Designing a nanobody against ribosomal protein uL24

A surface crowded with carboxylates is awkward to bind, because every charge that loses its water needs a new partner. This site on the large ribosomal subunit protein uL24 from Methanobrevibacter posed that problem, with acidic and aliphatic side chains interspersed across a helix, a strand and the adjoining loops.

Target sequence: MSKQPRKQRKALYNAPAHTRGKHLNVTLSKELRADIGKRSLPIRSGDTVRVLRGDFDGHEGKVIDVNYSSYKVTIEEVTLAKPDGTTTFLPVDPSNLMIIDADLDDDRRIKNKGDS

Starting nanobody: QVQLQESGGGLVQPGGSLRLSCAASGRSIEYYRMGWFRQAPGKGREFVASINWNGGSTDYTDSVKGRFTISRDNAKNTMYLQMNNLKPEDTATYYCARRVRYRADNPEAGYGHWGQGTQVTVSS

Backbone model:
């Protein structure tokens, strides 16, 4: 009838969510480029972005989450209404975003002279 | 963390000149916008001038345009403010600061790591 021992898997151990070296670079506004001399930065939660394409073209909002598995970004008020009346965040491709406001007080975010 | 230290203030007569220095330690200023601010007694801190990472873009408050020149030497990790034709209304404590957050709606905001200040007094 019913049985068994269940085989133990190592799925309980996870690699760190933010693995070393992973980041999603997003282009900077012209003004921000002039400020720090970089054309792009790795996007982070808390940045403010402008959406460059699609139904939310021109929308500006704060980044809520960066998904490094799917390579998608979720943004304040960039949502879809579901048939059941709830809303969900629309995942946005980083290539459709531009950073307009950013935290610059993390030295690891601002790299060596000459990285482009 | 970056630490900023101002120097070069003093007492000068109207029409005189001073050169302020802002020496940075602990971190290079190379990729950061830097700014000078001042605060007269009984007043709020006000923006004076700023300079982008390589010196290619500068901004000045209207009252100092043509008299003050901001510059930087990234190899020495230092920023400067040359103040010419000084007036009594330039009397203040002068502070340097580094950009810590870019704000598109207020480009004169988002500075931090303030130095301790240097006093400039313009008096006959």
């Amino acid at each position: 009838m019913s049985k068994q021992p269940r085989k133990q898997r190592k799925a309980l151990y996870n690699a760190p969510a933010h693995t070393r070296g992973k980041h999603l670079n997003v282009t900077l506004s012209k003004e921000l480029r002039a400020d720090i001399g970089k054309r792009s930065l790795p996007i982070r939660s808390g940045d403010t972005v402008r959406v460059l394409r699609g139904d939310f073209d021109g929308h500006e909002g704060k980044v809520i989450d960066v998904n490094y598995s799917s390579y998608k970004v979720t943004i304040e008020e960039v949502t879809l209404a579901k048939p059941d009346g709830t809303t969900t965040f629309l995942p946005v491709d980083p290539s459709n975003l531009m950073i307009i406001d950013a935290d610059l007080d993390d030295d690891r975010r601002i790299k060596n002279k000459g990285d482009s | 963390q970056v630490q900023l230290q101002e120097s070069g203030g003093g007492l000068v007569q109207p029409g005189g000149s001073l050169r302020l220095s802002c020496a940075a330690s602990g971190r290079s200023i190379e990729y950061y916008r830097m700014g000078w601010f001042r605060q007269a007694p009984g007043k709020g801190r006000e923006f004076v001038a700023s300079i982008n990472w390589n010196g290619g873009s500068t901004d000045y408050t209207d009252s100092v345009k043509g008299r003050f020149t901001i510059s930087r030497d990234n190899a020495k990790n230092t920023m400067y403010l040359q103040m010419n034709n000084l007036k009594p209304e330039d009397t203040a404590t002068y502070y340097c600061a580094r950009r810590v957050r870019y704000r598109a709606d207020n480009p004169e905001a988002g500075y931090g790591h303030w130095g301790q200040g240097t006093q400039v007094t313009v008096s006959s």

All structures and outcomes here were computed, and none was tested at the bench. Numbering is sequential along each chain and follows no antibody scheme.

1. The first step combined Y31H and Y32F in CDR1. Tyr31 lay against the target's Lys38, Ile110 and Asn112, while Tyr32 touched its Ile110 and hydrogen-bonded to its Asp107. According to the structural model, the pair increased binding, and it became the running best. His31 bonded to the backbone of target Ile36, and Phe32 rested on target Leu104 and Ile110. Either gain may have outweighed the loss of two links to Asp107, from the hydroxyl and from binder Arg98.

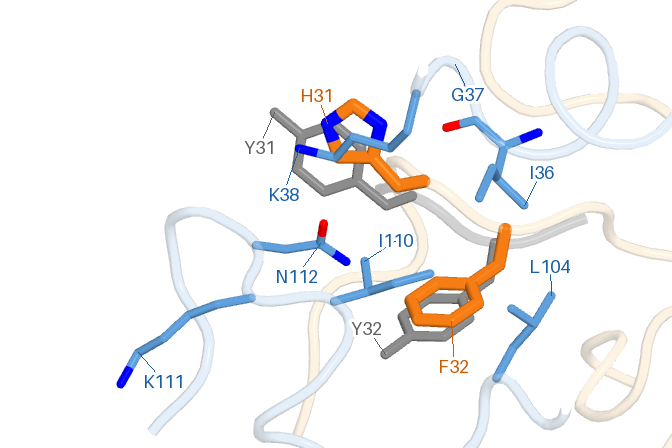
Y31H and Y32F near target Ile36, Lys38, Leu104 and Ile110, with old side chains gray, new ones orange and target residues blue. Only one of the repeated predictions is pictured each time, with dashes for its possible hydrogen bonds; only those that persist from model to model count as bonds in the text.

2. Next came R98P and R101D in CDR3. Arg98 formed a salt bridge with target Asp105, and Arg101 reached the target's Ala102, Asp103 and Gly46 backbone. These mutations seemed favorable to predicted binding, and both were carried forward. Pro98 made no lasting contact and the new aspartate only grazed the target, which hardly explained the gain. The benefit was perhaps indirect: binder Arg27 gained bonds to the backbone of target Leu104 and Asp106, and binder Asp105 no longer sat near the like charge of target Asp101.

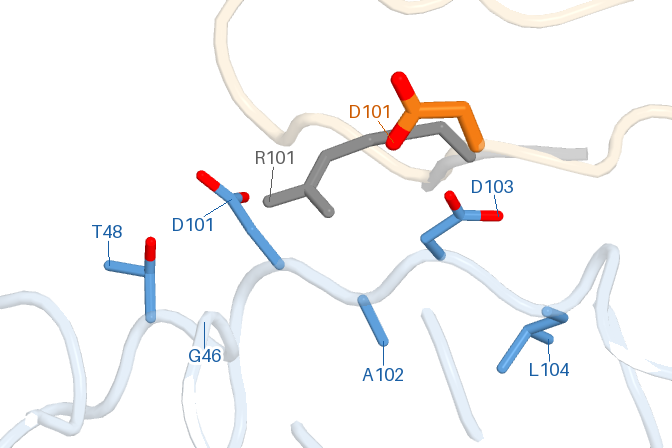
R101D near target Gly46, Ala102 and Asp103.

3. A104N and H113R altered two more CDR3 residues. The Ala104 backbone bonded to target Asp101, and His113 to target Asp105. There was reason to expect binding neither stronger nor weaker, so the running best stood. Arg113 formed a salt bridge with that same Asp105 while Asn104 lost steady contact, and the effects may have cancelled.

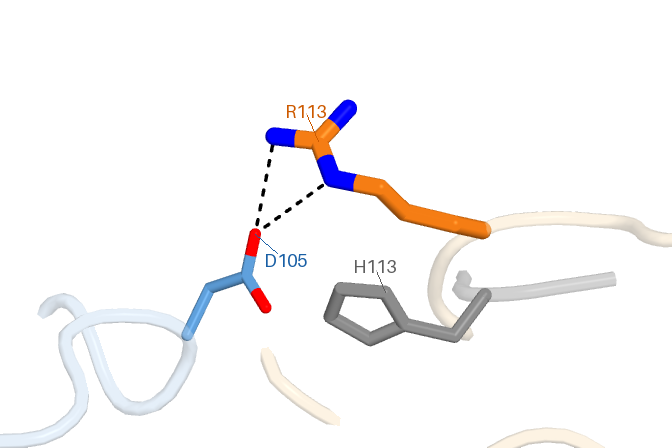
H113R beside target Asp105.

4. R27T was paired with H113Y. In CDR1, Arg27 formed a salt bridge with target Asp107 and bonded to the backbone of target Leu104, Asp105 and Asp106; His113 also held that Asp105. The model showed a large decrease in binding, and the pair was dropped. The nanobody shifted, leaving Thr27 without a stable partner and Tyr113 bonded to target Thr87. Losing the arginine's hold on the acidic loop was a plausible cause, though Tyr113 may have contributed.

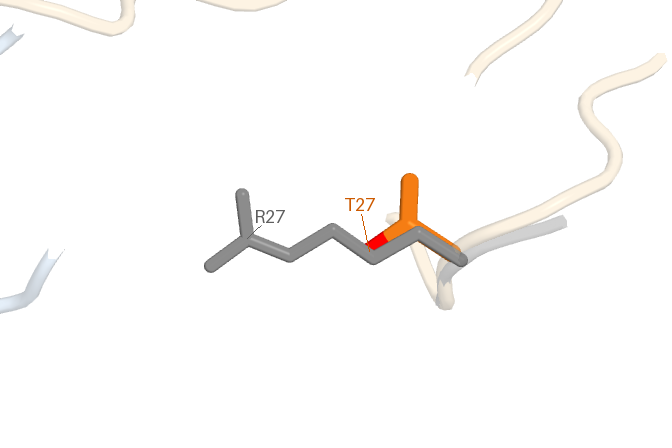
R27T, with the earlier binder superposed on the variant's pose.

5. S28M, W53H and Y102V involved all three CDRs. Ser28 touched target Asn112, and Trp53 covered target Asp35 through Gly37. Tyr102 lay among the target's Leu32, Asp35, Ile36 and Leu104. Placed in the running best, the trio seemed highly unfavorable to modelled binding and was discarded. The variant could not be positioned reliably, so there were no new contacts to interpret. Shrinking two aromatic residues may have removed too much packing.

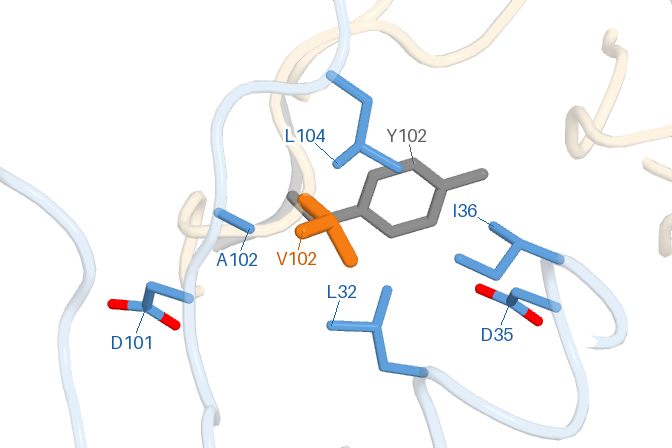
Y102V superposed on the earlier pose, among target Leu32, Asp35, Ile36 and Leu104.

6. R33K and W53S faced the end of the target helix, where Arg33 paired with target Asp35 and Trp53 made a backbone bond to it. There was reason to expect weaker binding, and neither was kept. Lys33 preserved the salt bridge, and Ser53 added hydrogen bonds to the target backbone but packed only against its Ile36. Those bonds probably could not replace the broad indole, although the lysine was not tested alone.

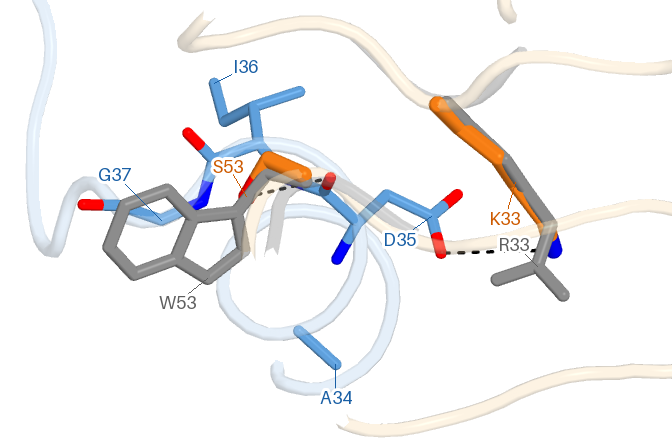
W53S and R33K beside target Ala34 through Gly37.

7. H31Y and D101R restored two starting residues, alongside A109E in CDR3. His31 contacted target Ile36, Lys38 and Ile110, binder Asp101 brushed target Ala102 and Asp103, and Ala109 had no regular partner. According to the model, binding increased, making this the running best. Tyr31 packed against the same three residues, and Arg101 now formed a salt bridge with target Asp101, a reasonable source of the gain. Glu109 made no steady contact, but an indirect contribution remained possible.

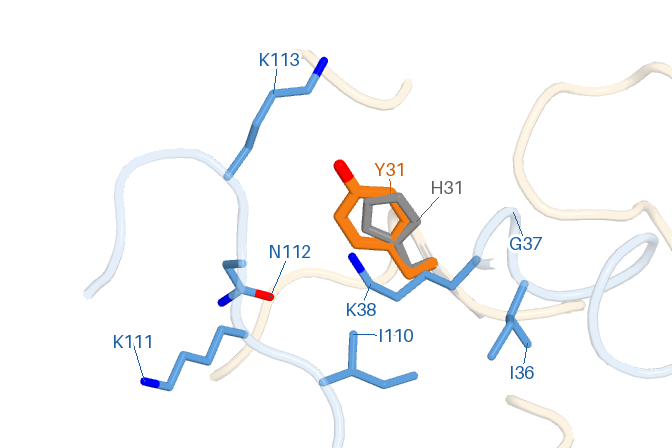
H31Y near target Ile36, Lys38 and Ile110.

8. Y102F came with E109A. Tyr102 now lay against target Glu31, Leu32, Asp35 and Asp101, hydrogen-bonding to both aspartates, while Glu109 stood apart. The pair seemed very unfavorable to predicted binding and was set aside. Phe102 kept most of the packing but lost the Asp35 bond, and binder Arg99 lost its salt bridge to target Glu31. This suggested a role for the hydroxyl, though its removal could not be separated from that of Glu109.

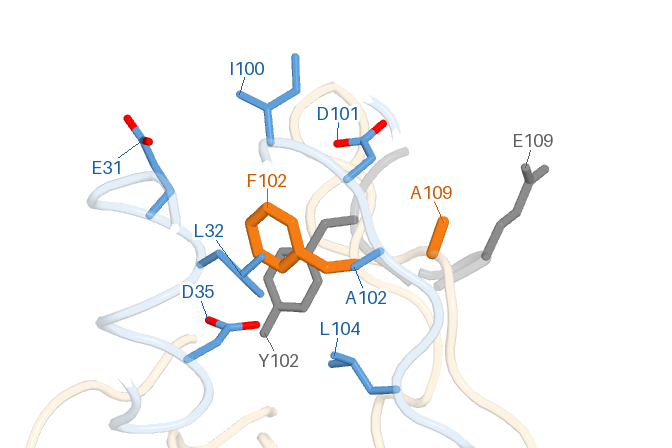
Y102F and E109A, with target Glu31, Leu32, Asp35 and Asp101.

9. This step made N52D and R101N. In CDR2, Asn52 bonded to the backbone of target Ala34 and touched target Asp35; Arg101 paired with target Asp101. Weaker binding was to be expected, and the running best stayed. Both replacements scarcely reached the target, and binder Val100 lost its backbone bond to target Leu104. Adding a negative charge and removing a positive one probably suited these acidic neighbors poorly, though step 2 had shown that position 101 could do without arginine.

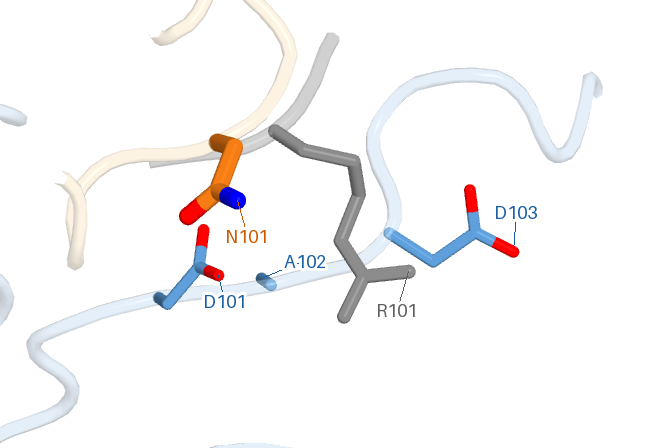
R101N near target Asp101, Ala102 and Asp103.

10. Y31V and Y102R replaced two tyrosines, the first on target Ile36, Lys38 and Ile110, the second between the target's helix and strand. The model indicated sharply decreased binding, and both were rejected. Val31 reached only Ile110. Arg102 formed a salt bridge with target Asp35, but binder Arg99 again lost target Glu31. Charge pairing apparently could not make up for the two rings.

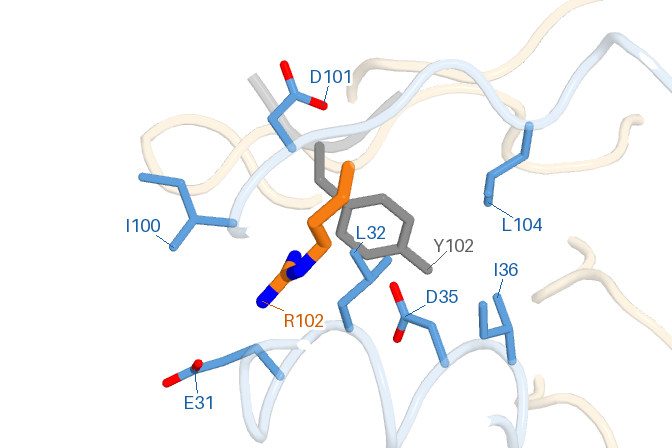
Y102R among target Glu31, Leu32, Asp35 and Asp101.

11. R27N and Y102N changed the arginine on the target's acidic loop and the tyrosine against its helix. In the running best, they seemed strongly unfavorable to computed binding and were not retained. Asn27 bonded to target Asp107 and Asn112, without the salt bridge or the former backbone bonds, and Asn102 packed only against target Leu32. Asparagine was probably too short for either job.

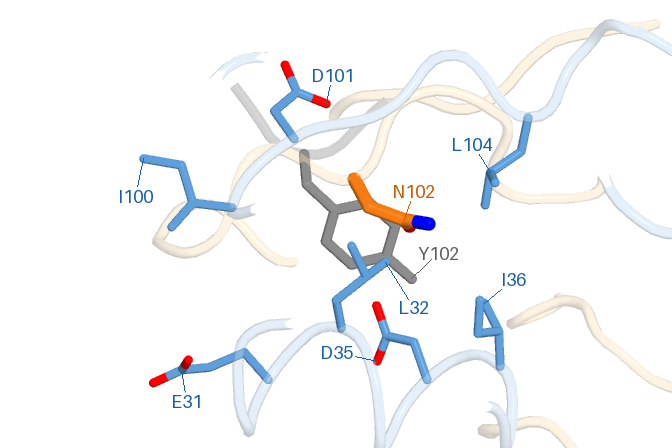
Y102N near target Glu31, Leu32 and Asp35.

12. E30R, Y31N and F32Y rewrote a stretch of CDR1. Glu30 had no steady contact, Tyr31 covered target Ile36, Lys38 and Ile110, and Phe32 touched target Leu104. There was reason to expect essentially unchanged binding, so the running best remained. Arg30 skimmed target Asn112, while Asn31 and Tyr32 bonded to the target backbone at Ile36 and Leu104, respectively. These bonds may have offset the reduced packing at position 31.

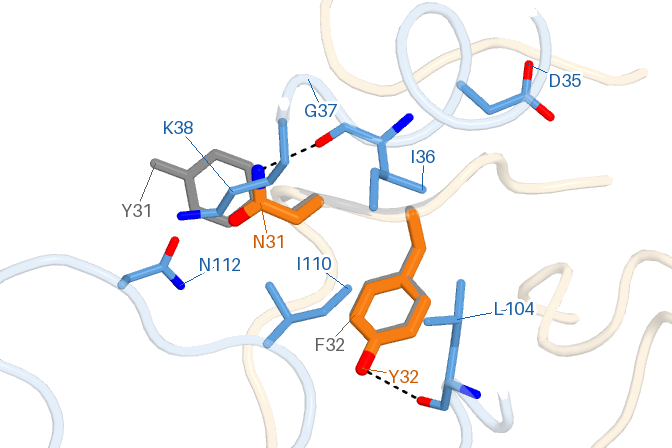
Y31N and F32Y near target Ile36, Leu104 and Ile110.

13. R27H, Y31M and V100F followed. Arg27 held the acidic loop, Tyr31 covered its usual patch, and Val100 lay along target Leu104 and Asp105. According to the model, the mutations decreased binding, and they were left behind. Phe100 kept the valine's contacts, but Met31 touched only target Lys38, and His27 bonded only to target Asn112. Release of the acidic stretch seemed the likeliest cost.

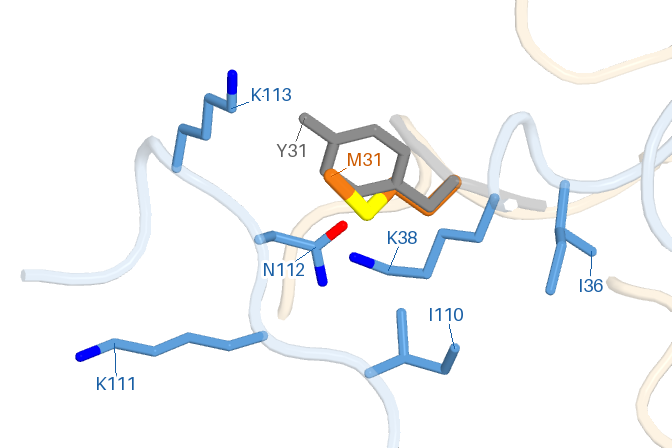
Y31M near target Ile36, Lys38 and Ile110.

14. S28N, Y31V and Y102W were tried together. Ser28 touched target Asn112, Tyr31 lay over target Ile36, Lys38 and Ile110, and Tyr102 bonded to target Asp35. The combination seemed markedly unfavorable to predicted binding and was dropped. CDR1 changed partners, with Asn28 reaching target Asp115 and Val31 lying on target Ile110 through Asn112. Trp102 kept a bond to Asp35, yet binder Arg99 lost target Glu31. A donor on an aromatic ring was apparently insufficient, at least with CDR1 altered.

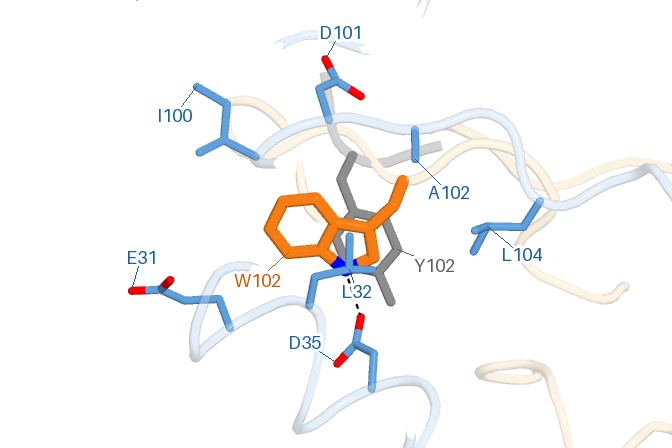
Y102W among target Glu31, Leu32, Asp35 and Ile100.

15. R101I and Y102A replaced neighbors that both contacted target Asp101, with the tyrosine also meeting the helix. There was reason to expect far weaker binding, and the running best was unchanged. Ile101 touched only target Asp103, while Ala102 touched target Leu32 and Leu104 but no longer Glu31 or Asp35. Nonpolar replacements presumably left the nearby carboxylates short of partners.

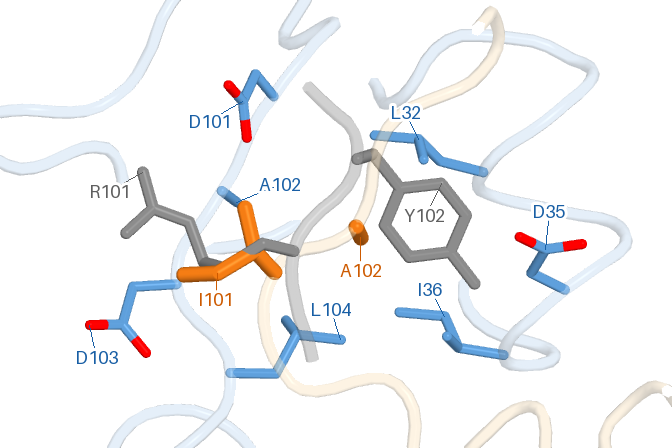
Y102A and R101I near target Leu32, Asp35, Asp101 and Asp103.

16. R27K and Y31H returned to CDR1, where Arg27 held target Leu104 through Asp107 and Tyr31 covered target Ile36, Lys38 and Ile110. In the model, binding was about the same, and the pair was not adopted. Lys27 kept the Asp107 salt bridge and the bond to the Leu104 backbone, while His31 bonded to the Ile36 backbone. A long, positive side chain thus appeared sufficient at position 27.

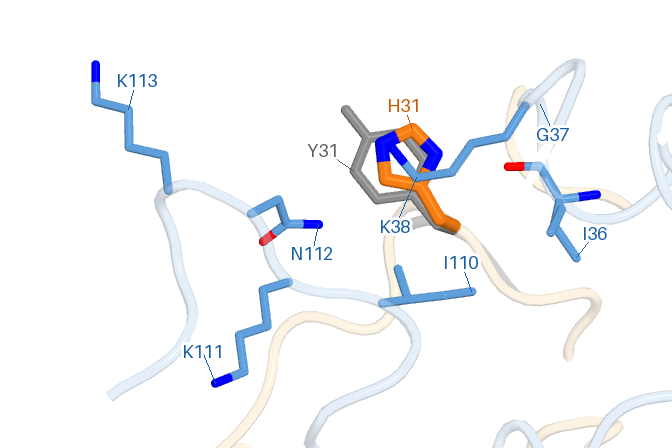
Y31H beside target Ile36, Lys38 and Ile110.

The best design overall came from step 7. Its net mutations were Y32F, R98P and A109E, and it was predicted to bind far better than the start, with a confidently modelled interface.

Final nanobody: QVQLQESGGGLVQPGGSLRLSCAASGRSIEYFRMGWFRQAPGKGREFVASINWNGGSTDYTDSVKGRFTISRDNAKNTMYLQMNNLKPEDTATYYCAPRVRYRADNPEEGYGHWGQGTQVTVSS

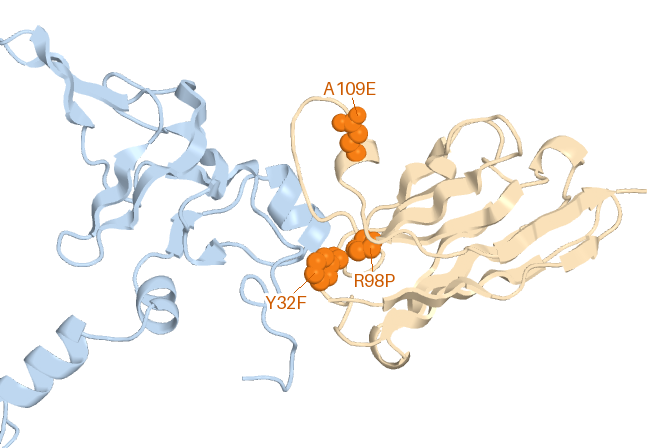
The final complex, with the target pale blue, the binder pale orange and side chains that differ from the start as orange spheres.

The predictions favored a binder that met the target's carboxylates with positive charges and covered the surface between them with aromatic rings. The clearest preferences, though inferred from combined mutations, were arginine or lysine at binder position 27, facing target Asp107, and tyrosine at 102, against the helix. In support, binder Arg33, Arg99 and Arg101 paired with target Asp35, Glu31 and Asp101, while binder Asn52, Trp53 and Val100 bonded to the target backbone. Binder position 31 accommodated tyrosine, histidine or asparagine, all of which reached target Ile36, and position 32 took either phenylalanine or tyrosine. The models argued against short or neutral residues at 27, replacing Tyr102, shrinking Trp53, placing an acid at 52, and using valine or methionine at 31.